Researcher: What surface does this antibody Fv cover on its target, a bacterial NIF system FeS cluster assembly NifU C-terminal domain-containing protein?

The target sequence is MEDLRARVQEALDKVRPGLQADGGDAELVEVADGIAKIRMTGACGGCPMSTMTLKMGIERTIRATVPEITEVVAV

The starting design is VH: EVQLVQSGAEVKKPGASVKVSCKASGYTFTSRDIHWVRQAPGQGLEWIGGIYVLFDLAVYRRKFQGRVTMTADTSTSTVYMELSSLRSEDTAVYYCARVAFTGELDVWGQGTLVTVSS VL: DVQVTQSPSSLSASVGDRVTITCRSSQSLVWYNGKSYLSWYLHKPGKAPQLLIYEASTRASGVPDRFSGSGSGTDFTLTISSLQPEDFATYYCMQYYTLPLTFGQGTKVEIK

Folding the sequences together gives this model.
């Protein structure tokens, strides 16, 4: 859904400055079937703990304004 | 210099609540997560939970779920841990610790003794 | 939950001795990048814990080179090559591969 992807991108962009300050970033790859696929780059997700916590934090941020998203997955 | 400075010791009755503060300085507060670890007398270290400051998101060890709340105040660079329904077993020194980019607990607060006695 | 078990629970040693402490994880701590997510801490009464080793073998900044970590996967060792008077403390390993974070039960090192 075109407006759904745009809304997800807008929500993701709210946290990207914080990620970029840490030497990383997150890119929206796909929105389909209530799932947002993201790619974390740079220093982000450099260990299993930070990968999990970033995914959880990004998911909460997106779902706060785009409740149609039920899950965020990292690719 | 990176520092985590905690609030002072507390003495509480069973059933009460305690709120411990942890003020961060020397780094960008939102760039690193803060976790809480305690040590009861004669016992080892026990993880309680952590707050992911950038996302204002807390996760807790299951045994504390429902009794613990972790919050962050970015205007004062302070995290808080509140533990409710206190029991004598909650007597411990409570530490906040910063998570390094590599995931380990690299900087620790000085500890806060919480004593729960009737 | 991932359990980590330390051995021994306590030991007595003299200044200058080589001290070895082991930590065993109930599952592998190796991630895709080949690193093992186990850290070692030193804890003295009345003081905050201090990070010594992370990623199994990387010494934290400011930690003397007499401290070294080794091992991968499930079996890890902290070695103090020449024990100093200030090394009298309790040592903990911690796995940080997954939540909940879990510590070993501790190893108390006493100076003879």
């Amino acid at each position: 859904m075109e407006d759904l992807r745009a809304r997800v991108q807008e929500a993701l962009d709210k946290v990207r400055p914080g990620l970029q300050a840490d030497g990383g970033d997150a890119e929206l790859v796909e929105v389909a079937d209530g799932i947002a696929k993201i790619r974390m780059t740079g220093a982000c997700g450099g260990c299993p703990m930070s990968t999990m916590t970033l995914k959880m934090g990004i998911e909460r941020t997106i779902r706060a304004t785009v409740p149609e998203i039920t899950e965020v997955v990292a690719v | 210099e990176v520092q985590l400075v905690q609030s002072g010791a507390e003495v509480k009755k069973p059933g009460a609540s305690v709120k411990v503060s942890c003020k961060a300085s020397g780094y960008t507060f939102t760039s690193r997560d803060i976790h809480w670890v305690r040590q009861a007398p004669g016992q080892g270290l026990e993880w309680i939970g952590g707050i992911y400051v950038l996302f204002d998101l807390a996760v807790y060890r299951r045994k504390f779920q429902g009794r613990v709340t972790m919050t962050a105040d970015t205007s004062t660079s302070t995290v808080y841990m509140e533990l409710s329904s206190l029991r004598s077993e909650d007597t411990a020194v409570y530490y906040c610790a910063r998570v390094a980019f590599t995931g380990e607990l690299d900087v620790w607060g000085q500890g806060t003794l919480v004593t729960v006695s009737s | 939950d991932v359990q980590v078990t330390q051995s021994p629970s306590s030991l007595s040693a003299s200044v200058g001795d080589r001290v070895t402490i082991t930590c065993r994880s109930s599952q592998s701590l190796v991630w895709y990048n080949g690193k093992s997510y186990l850290s070692w801490y030193l804890h003295k009464p009345g003081k905050a814990p201090q990070l010594l080793i992370y990623e199994a073998s990387t010494r934290a900044s400011g930690v003397p080179d007499r401290f070294s970590g080794s091992g991968s996967g499930t079996d890890f060792t902290l070695t103090i090559s020449s024990l100093q008077p200030e090394d009298f403390a309790t040592y903990y390993c911690m796995q940080y591969y997954t939540l909940p974070l879990t510590f070993g039960q501790g190893t108390k090192v006493e100076i003879k």

Modeller: It covers two helical stretches, V15 to D22 and P48 to T61, and the loop carrying G46 and C47. Numbering is sequential along each chain, with binder residues marked VH or VL. Nothing here is measured: structures and outcomes alike come from computation. Each candidate is compared with the reference, the best design so far.

Researcher: What about VH L to T at position 54, VH G to Y at position 103 and VL W to L at position 31?

Modeller: VH L54 rests on target G18 and L19, VH G103 grazes C47, and VL W31 covers G46, C47, P48 and T51. The candidate is a far poorer predicted binder. No reliable pose emerges, so lost packing and crowding are only possible explanations.

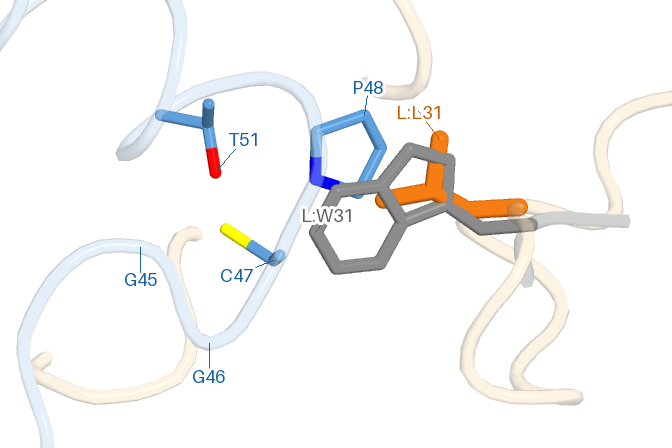
VL W to L at position 31, overlaid on the earlier pose, with the old side chain gray, the new orange, and target G46, C47, P48 and T51 blue. Each close-up shows one of several predicted models, with close polar atoms joined by dashes; a bond that most other predictions lack is treated as absent in the text.

Researcher: And VH F to R at position 101?

Modeller: This CDR-H3 phenylalanine lies against target D22. The mutation is a predicted gain and enters the reference. Arginine forms a salt bridge with D22 and touches A43, while VH R32 also pairs with D22. A positive charge probably suits this acidic spot better than a ring.

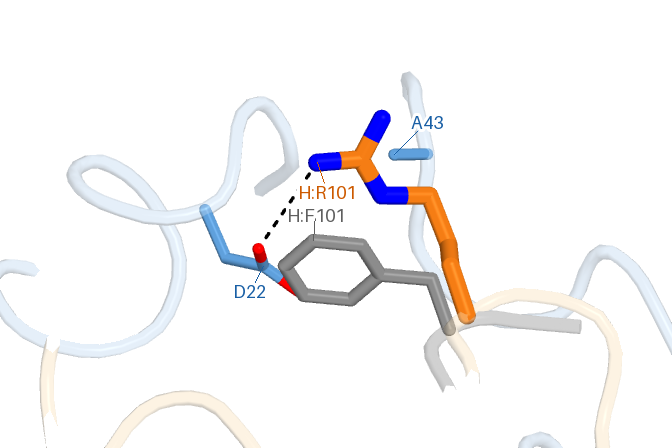
VH F to R at position 101, beside target D22 and A43.

Researcher: VL Y to F at position 96?

Modeller: This CDR-L3 tyrosine only brushes target M49. The mutation is predicted to be tolerated, leaving the reference unchanged. Phenylalanine makes the same faint contact, suggesting the hydroxyl adds little.

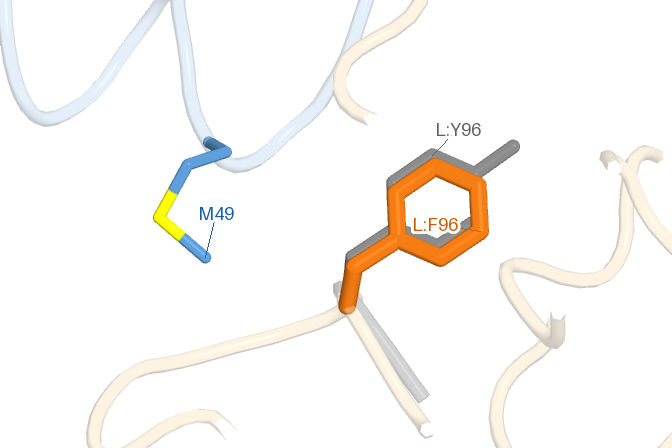
VL Y to F at position 96, near target M49.

Researcher: VH F to Y at position 55, VH L to F at position 57 and VL Y to K at position 96?

Modeller: In CDR-H2, VH F55 nestles among target V15, L54, G57 and I58, its backbone hydrogen-bonding to R60. VH L57 meets M56 and R60, and VL Y96 brushes M49. The predicted loss is large, with no dependable pose. A hydroxyl may suit that nonpolar patch badly, but no mutation is isolated.

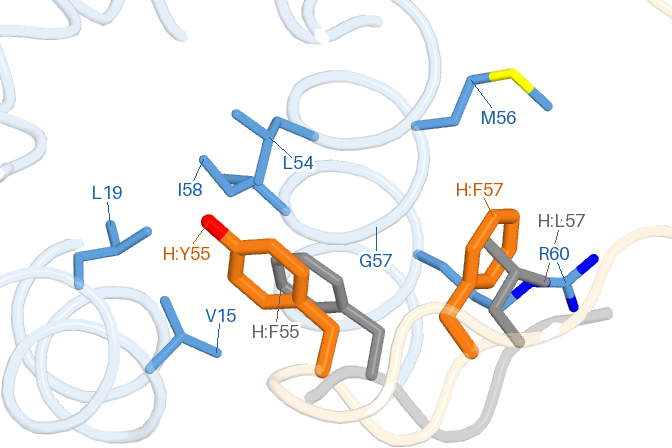
VH F to Y at position 55 and L to F at position 57, with target V15, L54, M56, I58 and R60.

Researcher: VH G to D at position 103?

Modeller: This CDR-H3 glycine grazes target C47. Aspartate is predicted to be severely damaging. The pose is uncertain, but since the tyrosine candidate also suffers, there may be little room for a side chain.

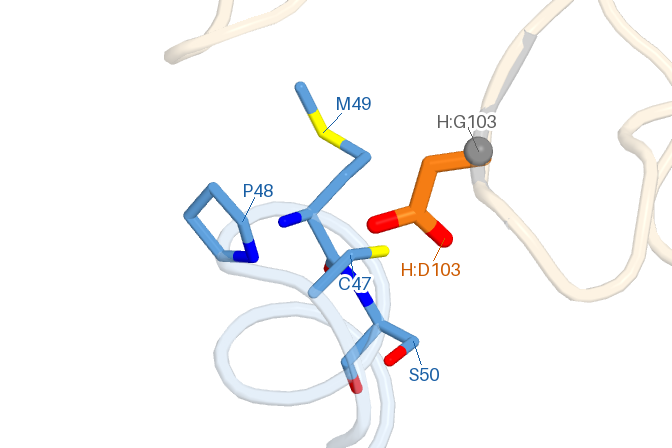
VH G to D at position 103, overlaid on the earlier pose near target C47 to S50.

Researcher: VH R to T at position 32, VH Y to V at position 52 and VL N to T at position 33?

Modeller: VH R32 pairs with target D22, VH Y52 leans on T53 and M56, and VL N33 skims G46. Predicted binding is about level, so the reference stands. Valine keeps T53, while neither threonine holds a contact. The VH R32 salt bridge appears dispensable in this combination.

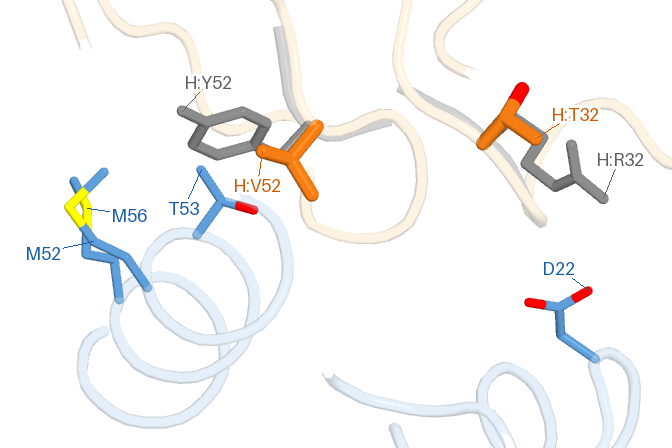
VH Y to V at position 52 and R to T at position 32, with target D22, T53 and M56.

Researcher: VL Y to L at position 37?

Modeller: This CDR-L1 ring sits against target C47 and P48. Leucine brings a large predicted loss and no trustworthy pose. Aromatic faces often stack well on proline, which leucine probably cannot reproduce.

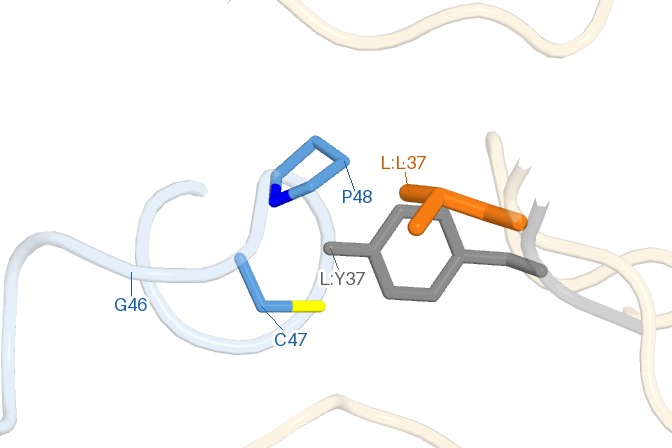
VL Y to L at position 37, beside target G46, C47 and P48.

Researcher: VL W to L at position 31, alone?

Modeller: The tryptophan, also in CDR-L1, spans target G46, C47 and P48. This candidate is a much poorer predicted binder and cannot be placed reliably. That stretch seems to need a broad, flat partner.

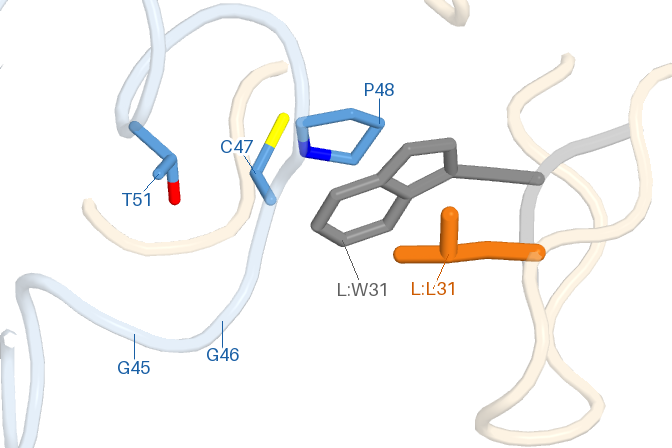
VL W to L at position 31, beside target G45 to P48 and T51.

Researcher: In VH, S to N at position 31, R to H at position 32 and L to Q at position 57?

Modeller: VH S31 and R32 engage target D22, and VH L57 meets M56 and R60. Together the mutations are predicted to be damaging. Both D22 contacts vanish, and glutamine keeps only M56. VH L54 leaves G18, VH F55 trades target V15 and L54 for M56 and R60, and VH D33 gains a hydrogen bond to T53. The binder seems to shift away from its nonpolar patch.

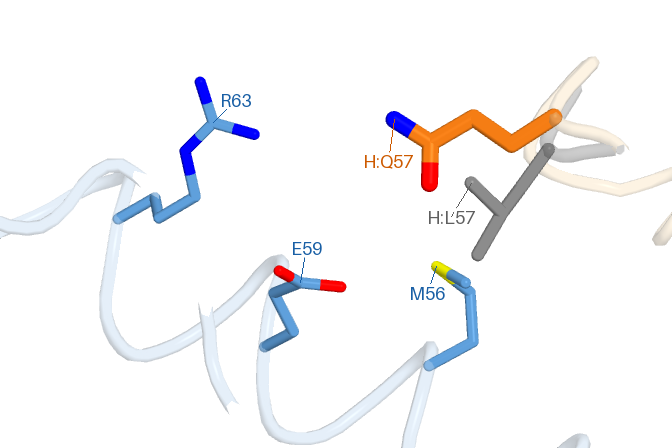
VH L to Q at position 57, with the old binder overlaid on the new pose near target M56, E59 and R63.

Researcher: VH Y to L at position 52, VH T to S at position 102 and VL V to L at position 30?

Modeller: VH Y52 leans on target T53 and M56, VH T102 grazes C47, and VL V30 has no lasting contact. The candidate is a far better predicted binder, and all three mutations join the reference. VH L52 keeps only T53, VH S102 still grazes C47, and VL L30 stays unengaged. These contacts neither explain the gain nor single out a mutation.

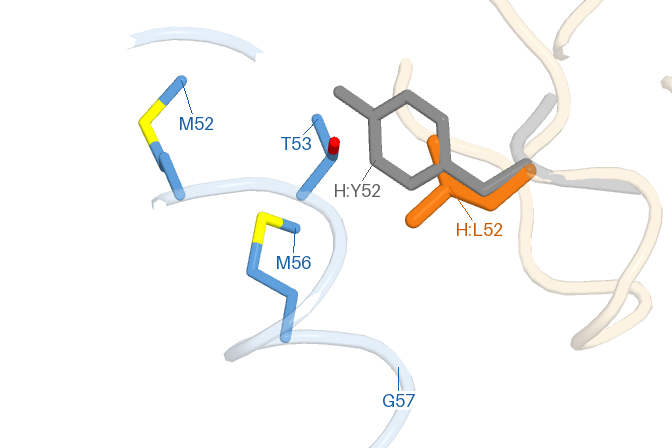
VH Y to L at position 52, beside target M52, T53, M56 and G57.

Researcher: VH L to I at position 57, VH R to G at position 101 and VL Y to F at position 37?

Modeller: VH L57 meets target M56 and R60, VH R101 holds D22 by both side chain and backbone, and VL Y37 covers C47 and P48. The result is a predicted loss. Isoleucine keeps only R60 and glycine releases D22, while phenylalanine preserves the ring contacts. VL Y97 and L101 gain contacts with M49, but losing the arginine plausibly outweighs them.

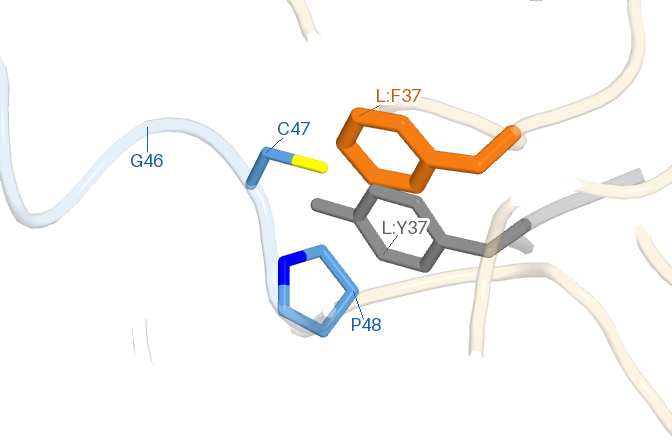
VL Y to F at position 37, beside target G46, C47 and P48.

Researcher: VH S to G at position 31, VL N to L at position 33 and VL Y to K at position 96?

Modeller: VH S31 touches target D22, while VL N33 and Y96 skim G46 and M49 respectively. The combination is predicted to be very damaging. Glycine hardly reaches D22, leucine disengages, and lysine brushes C47 and M49, although VL Y37 gains a hydrogen bond to the G46 backbone. A charge beside nonpolar residues may be costly, but its share is unknown.

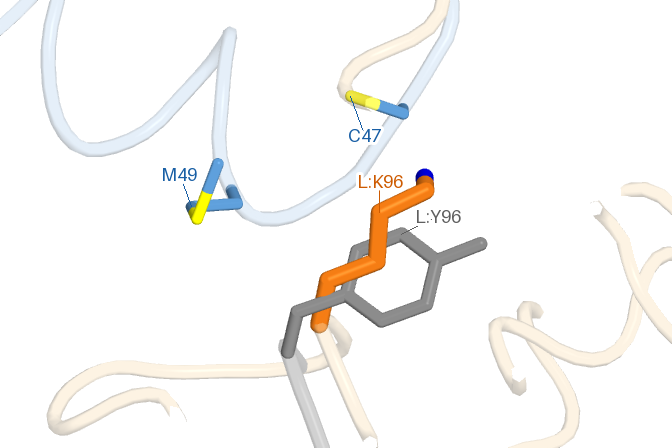
VL Y to K at position 96, near target C47 and M49.

Researcher: VH F to I at position 55, VH G to Y at position 103 and VL Y to D at position 96?

Modeller: VH F55 sits among target V15, L54, G57 and I58, VH G103 grazes C47, and VL Y96 brushes M49. A large predicted loss follows, without a settled pose. Poorer packing, crowding and the new charge could each contribute.

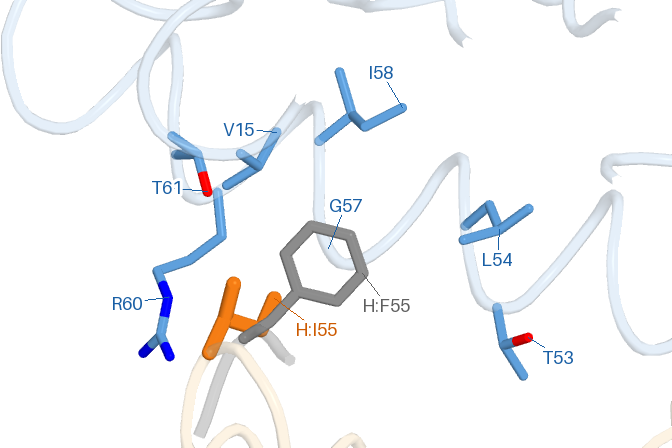
VH F to I at position 55, overlaid on the earlier pose among target V15, L54, G57 and I58.

Researcher: VH L to M at position 57, VH R to S at position 101 and VL W to Y at position 31?

Modeller: VH L57 meets target M56 and R60, VH R101 holds D22, and VL W31 spans G46 to P48. This is a poorer predicted binder. Methionine keeps its partners, serine merely skims D22 and A43, and tyrosine covers C47 and P48, while VL N33 and Y37 hydrogen-bond to the G46 backbone. The missing salt bridge or smaller ring may be responsible.

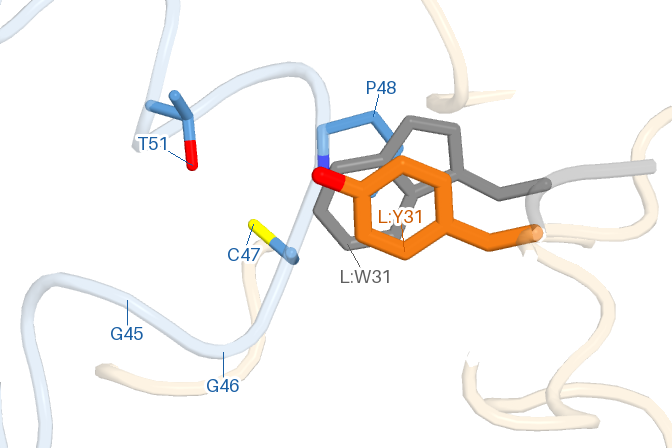
VL W to Y at position 31, beside target G45 to P48 and T51.

Researcher: VH L to H at position 52?

Modeller: The leucine rests on target T53. Histidine is predicted to be strongly damaging. It touches target T53 and L54, VH H35 reaches M49, and VH R101 and VL Y37 hydrogen-bond to G46, which VL W31 leaves. Perhaps the polar ring fits poorly and displaces its neighbours, despite the added contacts.

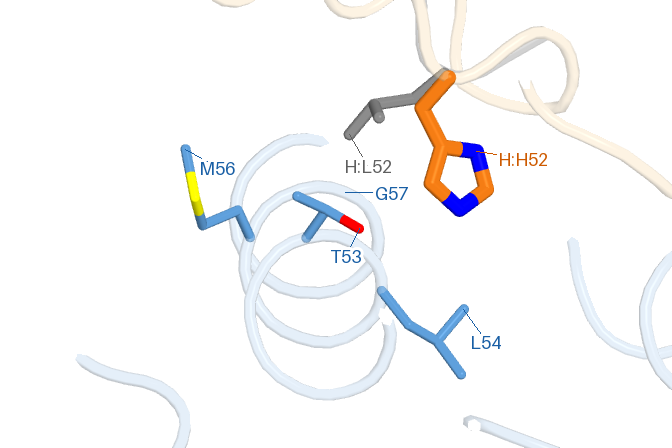
VH L to H at position 52, beside target T53, L54, M56 and G57.

Researcher: VH L to M at position 57, alone?

Modeller: Leucine lies along target M56 and R60. Methionine is predicted to be tolerated, and the reference stays. It keeps those contacts, probably because a flexible nonpolar chain serves equally well. The earlier loss involving it therefore likely reflects the accompanying mutations.

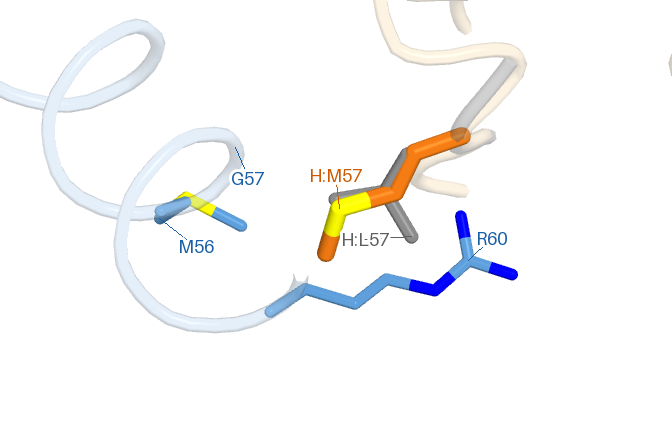
VH L to M at position 57, beside target M56, G57 and R60.

Researcher: VL Y to W at position 97?

Modeller: This CDR-L3 tyrosine contacts target P48. The prediction is essentially unchanged, as is the reference. Tryptophan keeps P48 and adds a backbone hydrogen bond with M49, while G46 gains a bond from VL Y37 but loses VL W31. These shifts may cancel.

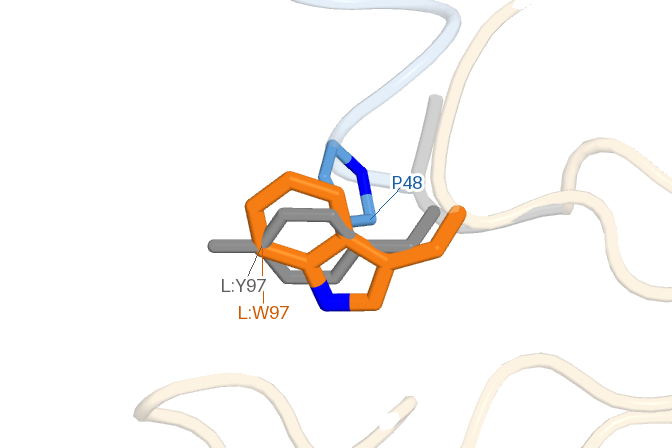
VL Y to W at position 97, beside target P48.

Researcher: VH L to E at position 57, VH R to G at position 101 and VL Y to W at position 37?

Modeller: VH L57 meets target M56 and R60, VH R101 holds D22, and VL Y37 covers C47 and P48. The predicted loss is severe, and the pose unresolved. Charge replacing nonpolar packing, the missing arginine and a bulkier ring are all possible causes.

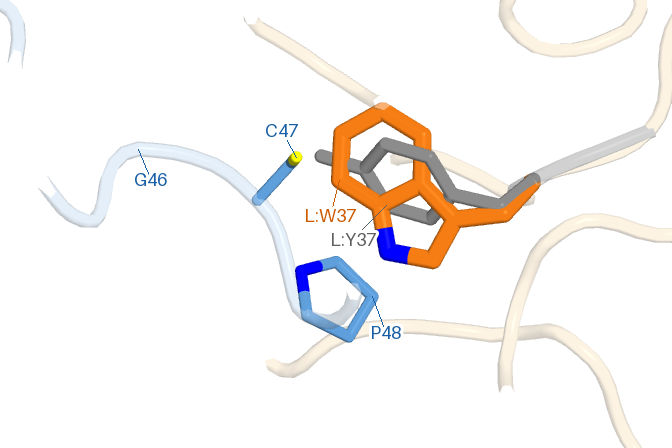
VL Y to W at position 37, overlaid on the earlier pose near target G46, C47 and P48.

Researcher: Which design ranks highest overall?

Modeller: The one carrying VH L52, R101 and S102 with VL L30. It is a far better predicted binder than the start, with a confidently modelled interface.

Its sequence is VH: EVQLVQSGAEVKKPGASVKVSCKASGYTFTSRDIHWVRQAPGQGLEWIGGILVLFDLAVYRRKFQGRVTMTADTSTSTVYMELSSLRSEDTAVYYCARVARSGELDVWGQGTLVTVSS VL: DVQVTQSPSSLSASVGDRVTITCRSSQSLLWYNGKSYLSWYLHKPGKAPQLLIYEASTRASGVPDRFSGSGSGTDFTLTISSLQPEDFATYYCMQYYTLPLTFGQGTKVEIK

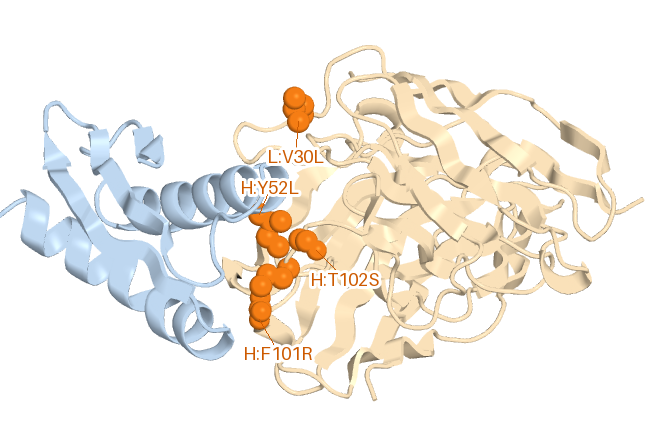
The whole final complex, with the target pale blue, the binder pale orange and side chains differing from the start as orange spheres.

Researcher: What does this target want from a binder?

Modeller: The predictions favor arginine at VH 101 facing target D22, and aromatic rings around target C47 and P48: tryptophan at VL 31, tyrosine at VL 37, and either at VL 97. Along the helices they favor nonpolar side chains, with VH L52, L54 and F55, and leucine or methionine at VH 57. VH L54 and F55 change only in combinations, so their roles are less certain, and VL L99, against target M49 and M52, is never varied.

They also favor keeping glycine at VH 103 and avoiding histidine at VH 52, leucine at VL 31 or 37 and, more tentatively, a charge at VL 96.